Client: I have a nanobody designed against a bacterial molybdopterin synthase sulfur carrier subunit.

Target sequence: MTVKVRFFAVLRERTGVSSTVLTFEGSPSVHEAWQLLQQQYPVLGPFSECVTFAVNREYVNQHHRLHDGDELALIPPVSGGCDREVQ

Starting nanobody: QVQLVESGGGLVQVGGSLRLSCVVSGSISSIYTIGWYRQAPGKRREMVADIMEDDFELYAGSVKGRFTISRDNAKKTSYLQMNNVKPEDTGVYYCRLSSSLDYWGQGTQVTVSS

Folding the sequences together gives this model.
Amino acid sequence: MTVKVRFFAVLRERTGVSSTVLTFEGSPSVHEAWQLLQQQYPVLGPFSECVTFAVNREYVNQHHRLHDGDELALIPPVSGGCDREVQ
Amino acid sequence: QVQLVESGGGLVQVGGSLRLSCVVSGSISSIYTIGWYRQAPGKRREMVADIMEDDFELYAGSVKGRFTISRDNAKKTSYLQMNNVKPEDTGVYYCRLSSSLDYWGQGTQVTVSS
């Protein structure tokens, strides 16, 4: 199965690309796809706990199952990054 | 100083329509994300819709197909068109602008009645 991936804001800047493609056996969760992306783009590691996910233009949680041809968008926090400060 | 002012909230009947506006004042970069969040009593604030720098629109599943986000960059204004509203759409709607800093409005109440 094939999933299109969109990077936005700081994620696009850090990876150097606006999009990529992931290929999987079976039906991965968003979480599993996110883990693979961090392996392929280690610069994403600092954002591992603060990225918001969307599939086909709809917000989803990390447990959402991906299907062939889905578009996965990764939305970082625009301000403050992955700051652990709660303010 | 950046400020966000929401307007357009009020009482609306189930199945009706309402348009919220968020006017941004102050100096901001030309690149920003603006969005709408809502909070019902006793619930967490949830994302409703975002519009990104490429006019890439994102929606919560509960509102997709019923709500439309847009913006007018010349007027520094974002709109949330709410159609076919449901009782679960009741809550305080907040405008959020994210650029180098994260800015929130004070919120506008939307109440859906049968």

How does it sit?

Consultant: Mostly through CDR2. Binder Met52, Phe56 and Leu58 cover a patch including target Phe8, Ala54 and Ile75, while Glu53 and Asp54 form salt bridges with target Arg12. Binder Tyr59 pairs its backbone with target Arg57 and Tyr59, and CDR3 reaches target Val78. Numbering is sequential along each chain, without an antibody scheme. All structures and effects on binding here are a prediction model's presumably reasonable guesses, not measurements.

Client: Each step changes the reference, meaning the best design so far. What does Phe56Tyr do?

Consultant: Phe56 lies against target Arg6, Phe8, Arg57 and Glu71. With tyrosine the modelled interface improves, and this becomes the reference. The ring keeps those neighbours and adds a hydrogen bond to Glu71, probably anchoring the loop. Binder Glu53 also gains a hydrogen bond to the target Ala9 backbone, and Asp54 a salt bridge with target Arg6.

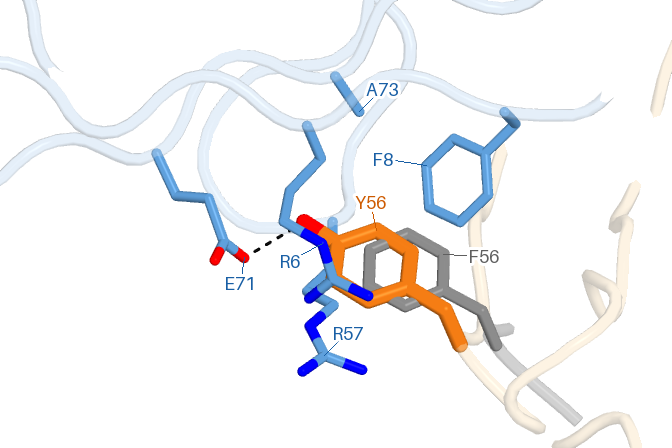
Phe56Tyr beside target Arg6, Phe8, Arg57 and Glu71, with the old side chain gray, the new one orange and target residues blue. In every panel, a dashed line is a polar contact in that particular model; the text counts only contacts that most of the models share.

Client: And Asp55Gly, next door?

Consultant: Asp55 has no lasting contact with the target. The modelled interface deteriorates, so aspartate stays. Glycine makes no contact either; binder Asp54 gains a salt bridge with target Arg12, but Glu53 comes away from target Phe8. Glycine's flexibility may unsettle the turn.

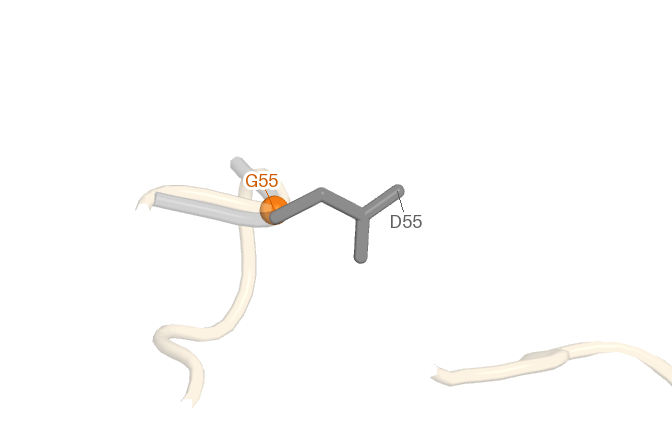
Asp55Gly, with no target residue near enough to draw.

Client: What about Tyr32His with Leu58Phe?

Consultant: Tyr32, in CDR1, makes no regular contact, while Leu58 sits against target Ala54, Arg57, Tyr59 and Ile75. Together the changes make the modelled interface deteriorate. His32 stays uninvolved, Phe58 additionally reaches target Phe8 and Ala73, and binder Glu53 leaves Phe8. The ring may crowd the site, though either change could be responsible.

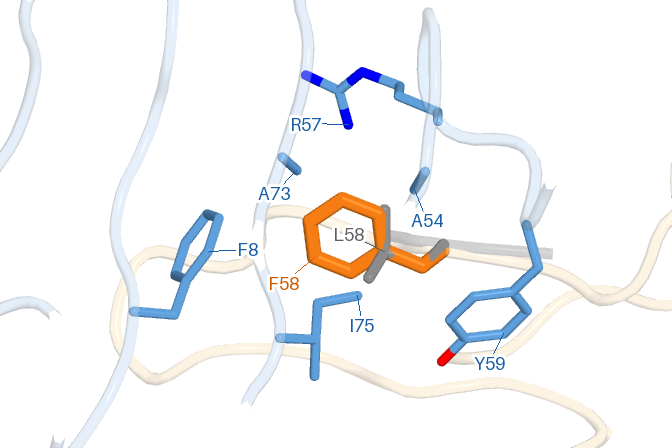
Leu58Phe among target Phe8, Ala54, Arg57, Tyr59, Ala73 and Ile75.

Client: How does Tyr56Gln fare?

Consultant: It replaces the ring that rests on target Arg6, Phe8 and Arg57 and bonds to Glu71. The modelled interface deteriorates sharply, and the nanobody can no longer be placed reliably. Glutamine can form hydrogen bonds, but presumably cannot substitute for a broad, rigid aromatic face.

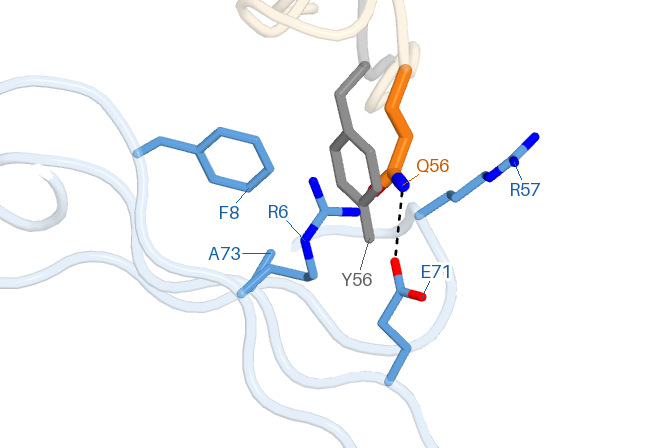
Tyr56Gln with target Arg6, Phe8, Arg57 and Glu71.

Client: Take Asp50Met with Arg96Phe.

Consultant: Asp50, in CDR2, hydrogen-bonds to target Tyr59; Arg96, in CDR3, only grazes target Val78. Here the modelled interface deteriorates. Binder Phe96 and Trp104 settle against Val78, but Met50 holds no contact and Leu58 loses target Ala54. The missing hydrogen bond may outweigh the added hydrophobic contact, though the changes are not separated.

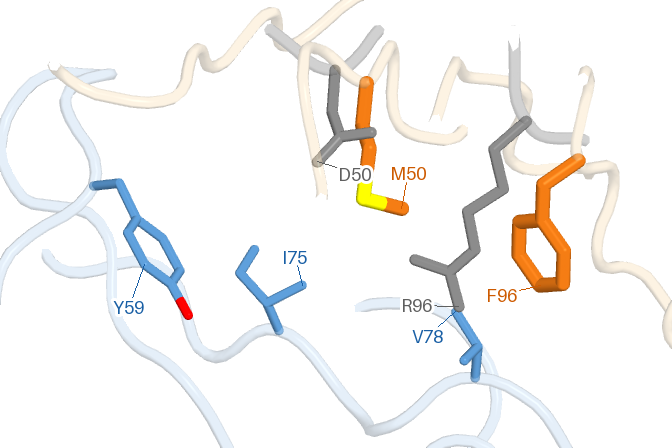
Asp50Met and Arg96Phe near target Tyr59, Ile75 and Val78.

Client: And Tyr56Ile with Asp102Ser?

Consultant: Tyr56 spans target Arg6, Phe8, Arg57 and Glu71, and Asp102, in CDR3, leans on target Val78. The pair causes the modelled interface to deteriorate. Ile56 retains only Arg57, and Ser102 just brushes target Pro77 and Val78, although binder Arg96 moves onto Val78. The lost ring is a plausible cause, but is not isolated.

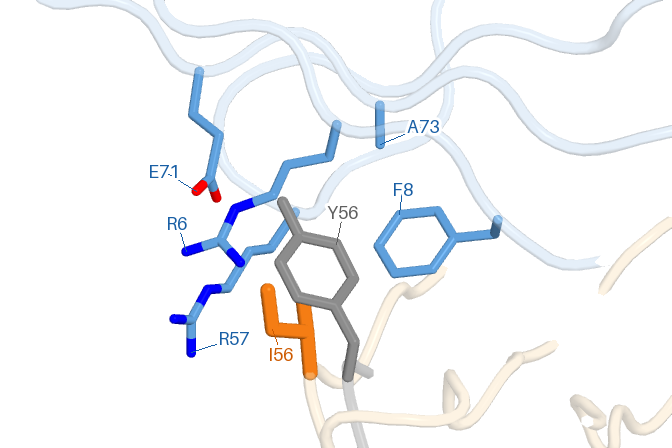
Tyr56Ile with target Arg6, Phe8, Arg57 and Glu71.

Client: Tyr56Thr keeps a hydroxyl. What happens?

Consultant: Tyrosine's hydroxyl sits at the far end of its ring, by target Glu71. With threonine, the modelled interface deteriorates. Thr56 touches target Phe8 and Arg57 but neither Arg6 nor Glu71, probably because it is too short.

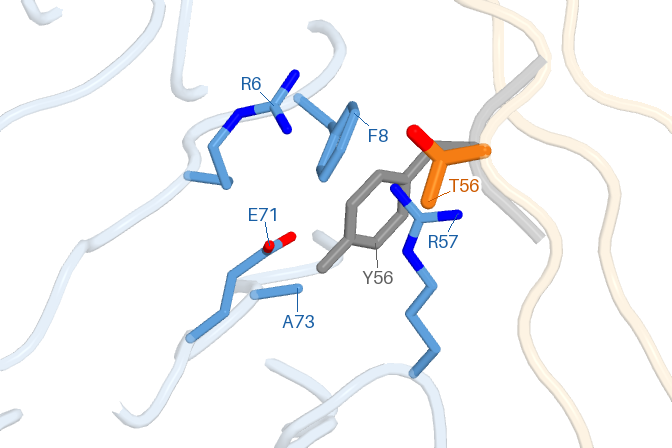
Tyr56Thr with target Arg6, Phe8, Arg57 and Glu71.

Client: What if Tyr56Thr comes with Ser98Pro?

Consultant: That alters both the ring beside target Phe8 and a CDR3 serine resting on target Val78. The deterioration in the modelled interface is large, leaving no dependable binding arrangement. Since threonine alone costs less, proline probably adds harm, perhaps by constraining the CDR3 backbone.

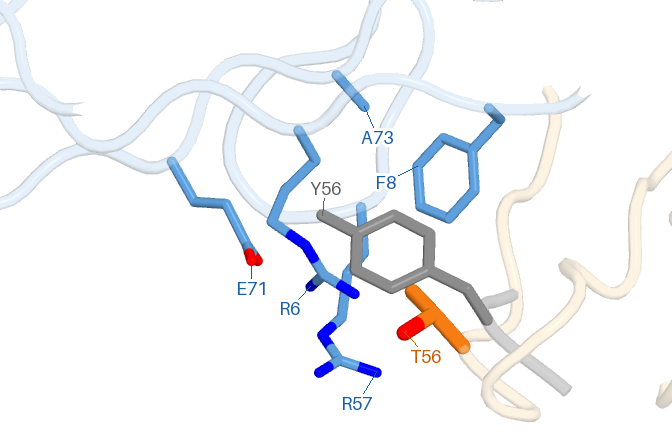
Tyr56Thr, from the pair with Ser98Pro, with target Arg6, Phe8, Arg57 and Glu71.

Client: How about Tyr56Leu?

Consultant: Starting from the same tyrosine, bonded to target Glu71, the modelled interface deteriorates. Leu56 meets target Phe8 and Arg57 but misses Arg6 and Glu71, while binder Arg96 picks up target Val78. Hydrophobic bulk alone seems insufficient without the ring's flat shape and reach. The reference still carries only Phe56Tyr.

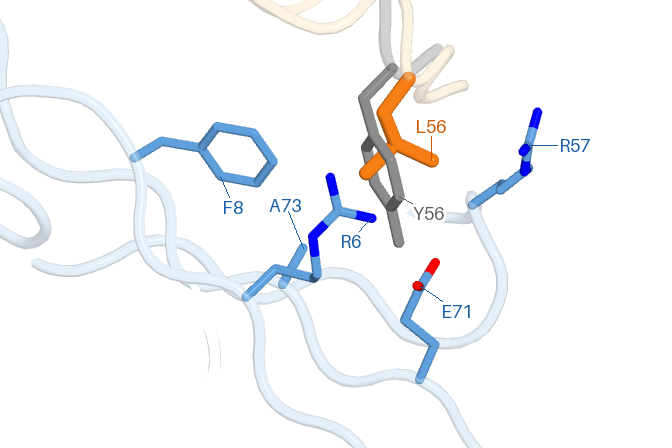
Tyr56Leu with target Arg6, Phe8, Arg57 and Glu71.

Client: What does Leu101Phe do in CDR3?

Consultant: Leu101 only skims target Ser79. The modelled interface is essentially unchanged, and leucine stays. Phe101 finds no stable partner, so this position probably contributes little.

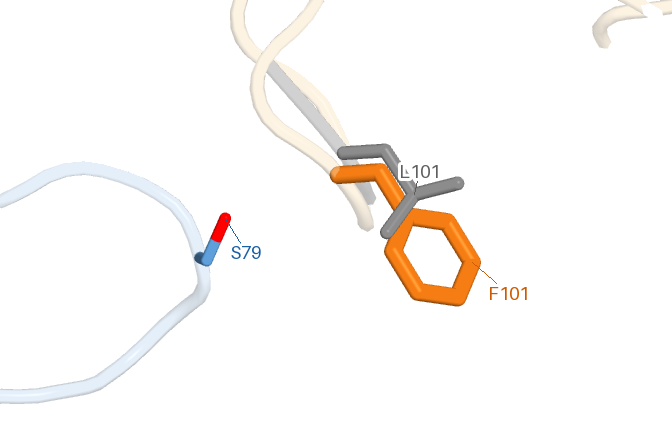
Leu101Phe near target Ser79.

Client: And Ser100Gly with Asp102Gln?

Consultant: Ser100 has a backbone hydrogen bond with target Ser79, and Asp102 rests on target Val78. The modelled interface holds about level, and neither change is kept. Gly100 loses the bond and merely grazes Val78, Gln102 still lies against Val78, and binder Leu58 loses target Ala54. Neither that bond nor the charge at 102 appears essential.

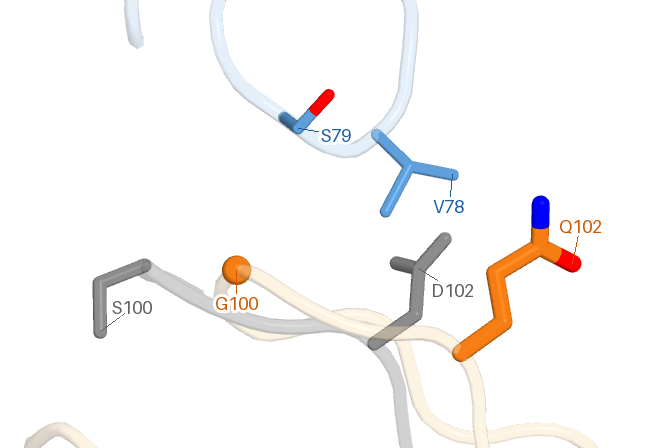
Asp102Gln and Ser100Gly near target Val78 and Ser79.

Client: What comes of Leu58Ile with Ser100Thr?

Consultant: Leu58 contacts target Ala54, Arg57, Tyr59 and Ile75, and Ser100 has its bond to target Ser79. The modelled interface improves greatly, and both changes enter the reference. Ile58 trades Arg57 for target Glu58 and keeps the rest, while Thr100 has no persistent contact. Isoleucine's branching near the backbone suits extended strands and may steady the neighbouring backbone pairing. Still, the contacts hardly explain so large a gain, and neither change can be credited alone.

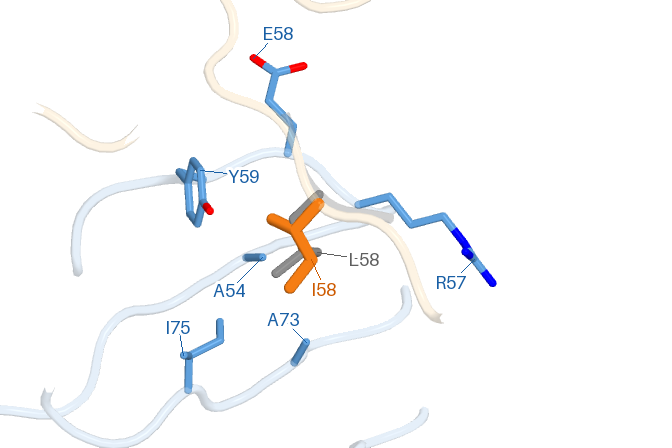
Leu58Ile among target Ala54, Arg57, Glu58, Tyr59 and Ile75.

Client: And Ser98Ala with Asp102Tyr?

Consultant: In this reference, both residues lightly touch target Val78, and Asp102 also brushes target Ser79. The result is an improvement in the modelled interface, so both carry forward. Ala98 remains peripheral, while Tyr102 spreads over target Pro77, Val78 and Val86. An aromatic ring suits those nonpolar side chains, but this step cannot divide the credit.

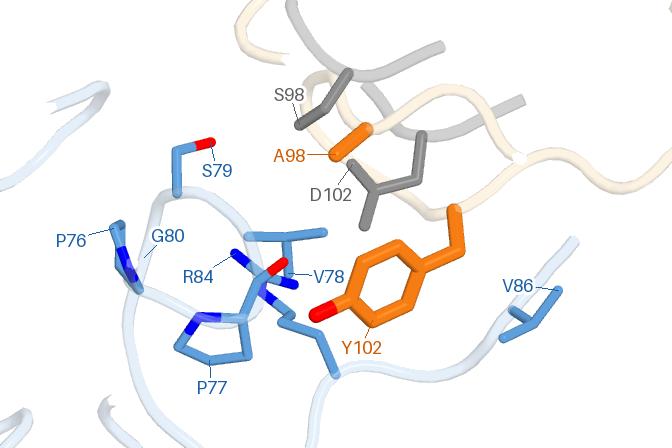
Asp102Tyr and Ser98Ala near target Pro77, Val78, Ser79 and Val86.

Client: What about Asp50Asn with Met52Phe?

Consultant: Asp50 hydrogen-bonds to target Tyr59, including a bond involving backbone, and Met52 covers target Phe8 and Ile75. The modelled interface deteriorates. Asn50 still bonds to Tyr59 but loses the backbone interaction, and Phe52 keeps methionine's partners. Binder Ile58 gains target Arg57, while binder Met47 and Tyr102 lose target Thr52 and Pro77, respectively. A stiffer side chain at 52 or the lost charge at 50 could shift the fit.

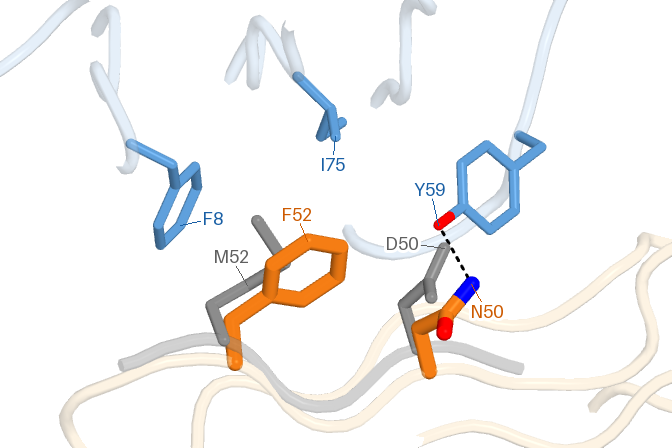
Met52Phe and Asp50Asn near target Phe8, Tyr59 and Ile75.

Client: And Tyr59Thr on the binder?

Consultant: That tyrosine pairs with target Arg57 and Tyr59 through backbone hydrogen bonds. On changing it, the modelled interface deteriorates. The pairing survives, but framework Lys64 loses its bond to the target Asn56 backbone. The ring may help position that neighbouring stretch of the nanobody.

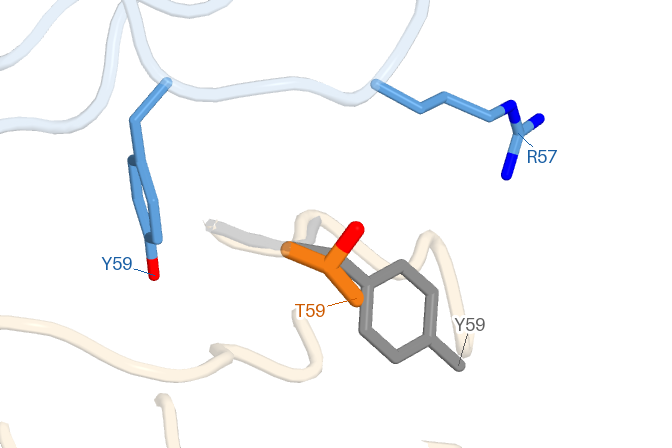
Binder Tyr59Thr beside target Arg57 and Tyr59.

Client: What does Tyr102Gln show?

Consultant: Tyr102 covers target Pro77, Val78 and Val86. There is no appreciable change in the modelled interface, and tyrosine stays. Gln102 keeps only Val78, but binder Arg96 bonds to the Pro77 backbone, and Ser99 pairs backbones with target Ser79. These bonds may compensate, suggesting that the ring is only one way to engage this loop.

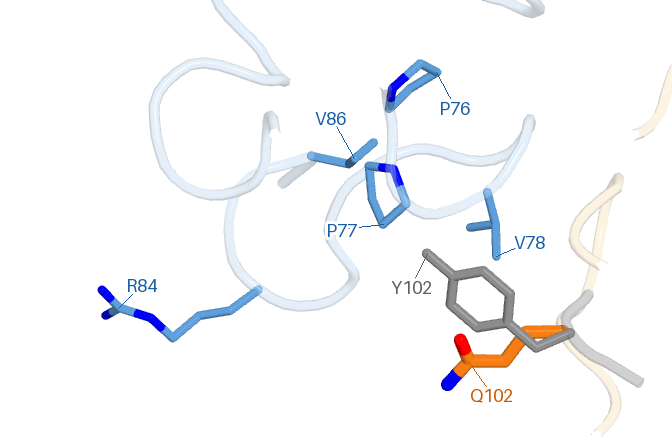
Tyr102Gln near target Pro77, Val78 and Val86.

Client: How does Ala98Phe turn out?

Consultant: Ala98 is in slight contact with target Val78. Enlarging it makes the modelled interface deteriorate. Phe98 only brushes target Ala9, and binder Tyr102 shifts from target Pro77 to Ser79. The bulk probably displaces CDR3 without finding a pocket.

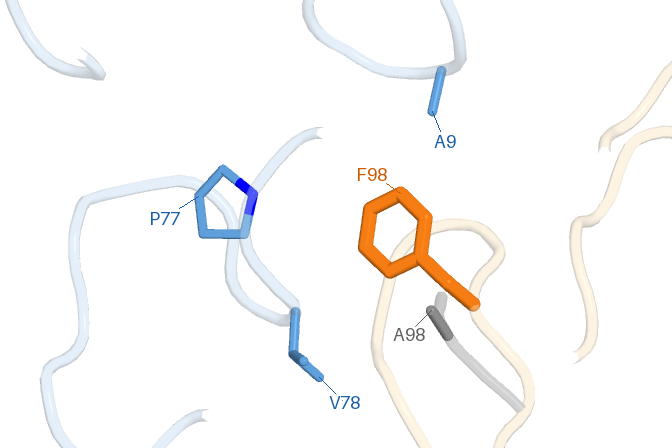
Ala98Phe near target Ala9, Pro77 and Val78.

Client: And Tyr56Phe with Thr100Ser?

Consultant: Tyr56 now lies against target Arg6, Phe8, Arg57, Glu71 and Ala73, still bonded to Glu71; Thr100 grazes target Val78 and Ser79. With both reverted, the modelled interface deteriorates. The packing is retained at both positions, but the Glu71 hydrogen bond disappears. That agrees with the first step on the hydroxyl's value, although Ser100 may contribute.

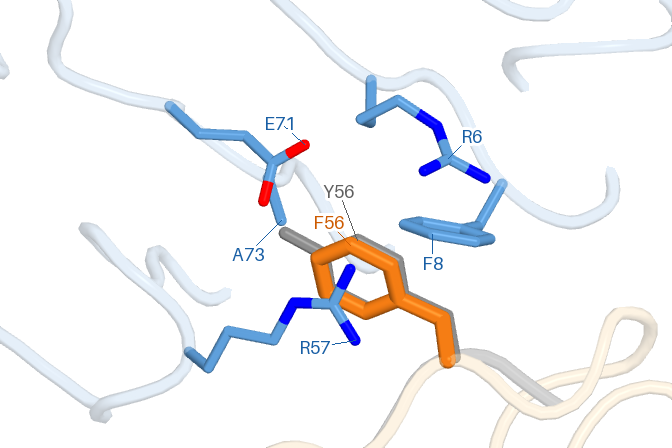
Tyr56Phe with target Arg6, Phe8, Arg57, Glu71 and Ala73.

Client: What about Tyr56Ile with Tyr103Arg?

Consultant: Tyr56 has those same partners, and Tyr103, in CDR3, has no consistent contact. The modelled interface deteriorates severely. Ile56 keeps only target Arg57, Arg103 finds no partner, and binder Lys64 loses its bond to target Asn56. Binder Ile58 gains Arg57, and Arg96 and Trp104 gain target Val78, apparently without compensating. Losing the ring at 56 probably matters, though Arg103 could add indirect harm.

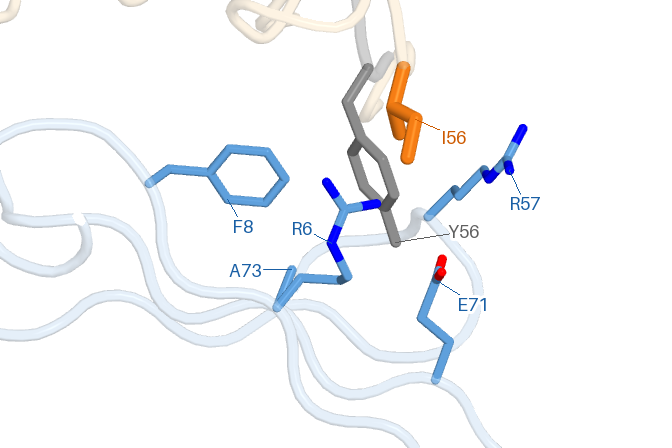
Tyr56Ile, from the pair with Tyr103Arg, with target Arg6, Phe8, Arg57, Glu71 and Ala73.

Client: Which design comes out best overall?

Consultant: The one carrying Phe56Tyr, Leu58Ile, Ser98Ala, Ser100Thr and Asp102Tyr. Its modelled interface improves greatly on the start and is predicted with confidence.

Final nanobody: QVQLVESGGGLVQVGGSLRLSCVVSGSISSIYTIGWYRQAPGKRREMVADIMEDDYEIYAGSVKGRFTISRDNAKKTSYLQMNNVKPEDTGVYYCRLASTLYYWGQGTQVTVSS

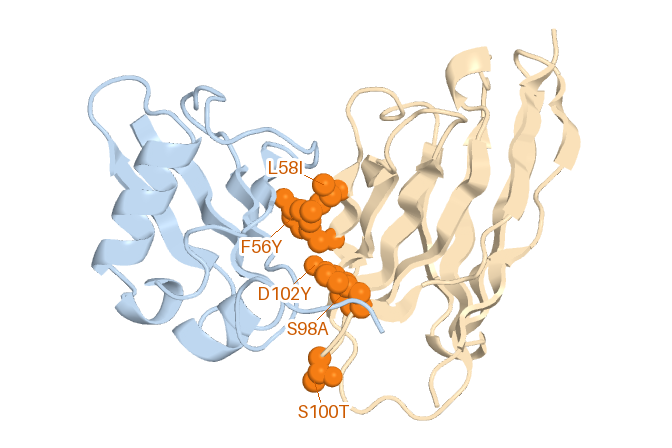
The whole final complex, with the target pale blue, the binder pale orange and side chains that differ from the start as orange spheres.

Client: So what does this target want from a binder?

Consultant: The predictions favor an interface carried by CDR2. The clearest preference is tyrosine at 56, with its ring over target Arg6, Phe8 and Arg57 and its hydroxyl toward Glu71. Around it, they favor flexible, hydrophobic Met52 against target Phe8 and Ile75, and aliphatic Ile58 against target Ala54 and Ile75, though changes at these positions come only in pairs. The best design also keeps acidic Glu53 and Asp54 facing target Arg12 and Arg6, Asp50 bonding to target Tyr59, and binder Tyr59 pairing backbones with the target.

CDR3 appears more tolerant: a small residue suits 98, Thr100 accompanies Ile58, and either tyrosine or glutamine serves at 102 beside target Val78. The predictions argue against nonaromatic residues at 56, glycine at 55, threonine at 59, and phenylalanine or probably proline at 98. They also give no reason to chase extra contact with target Val78 at the expense of the CDR2 fit.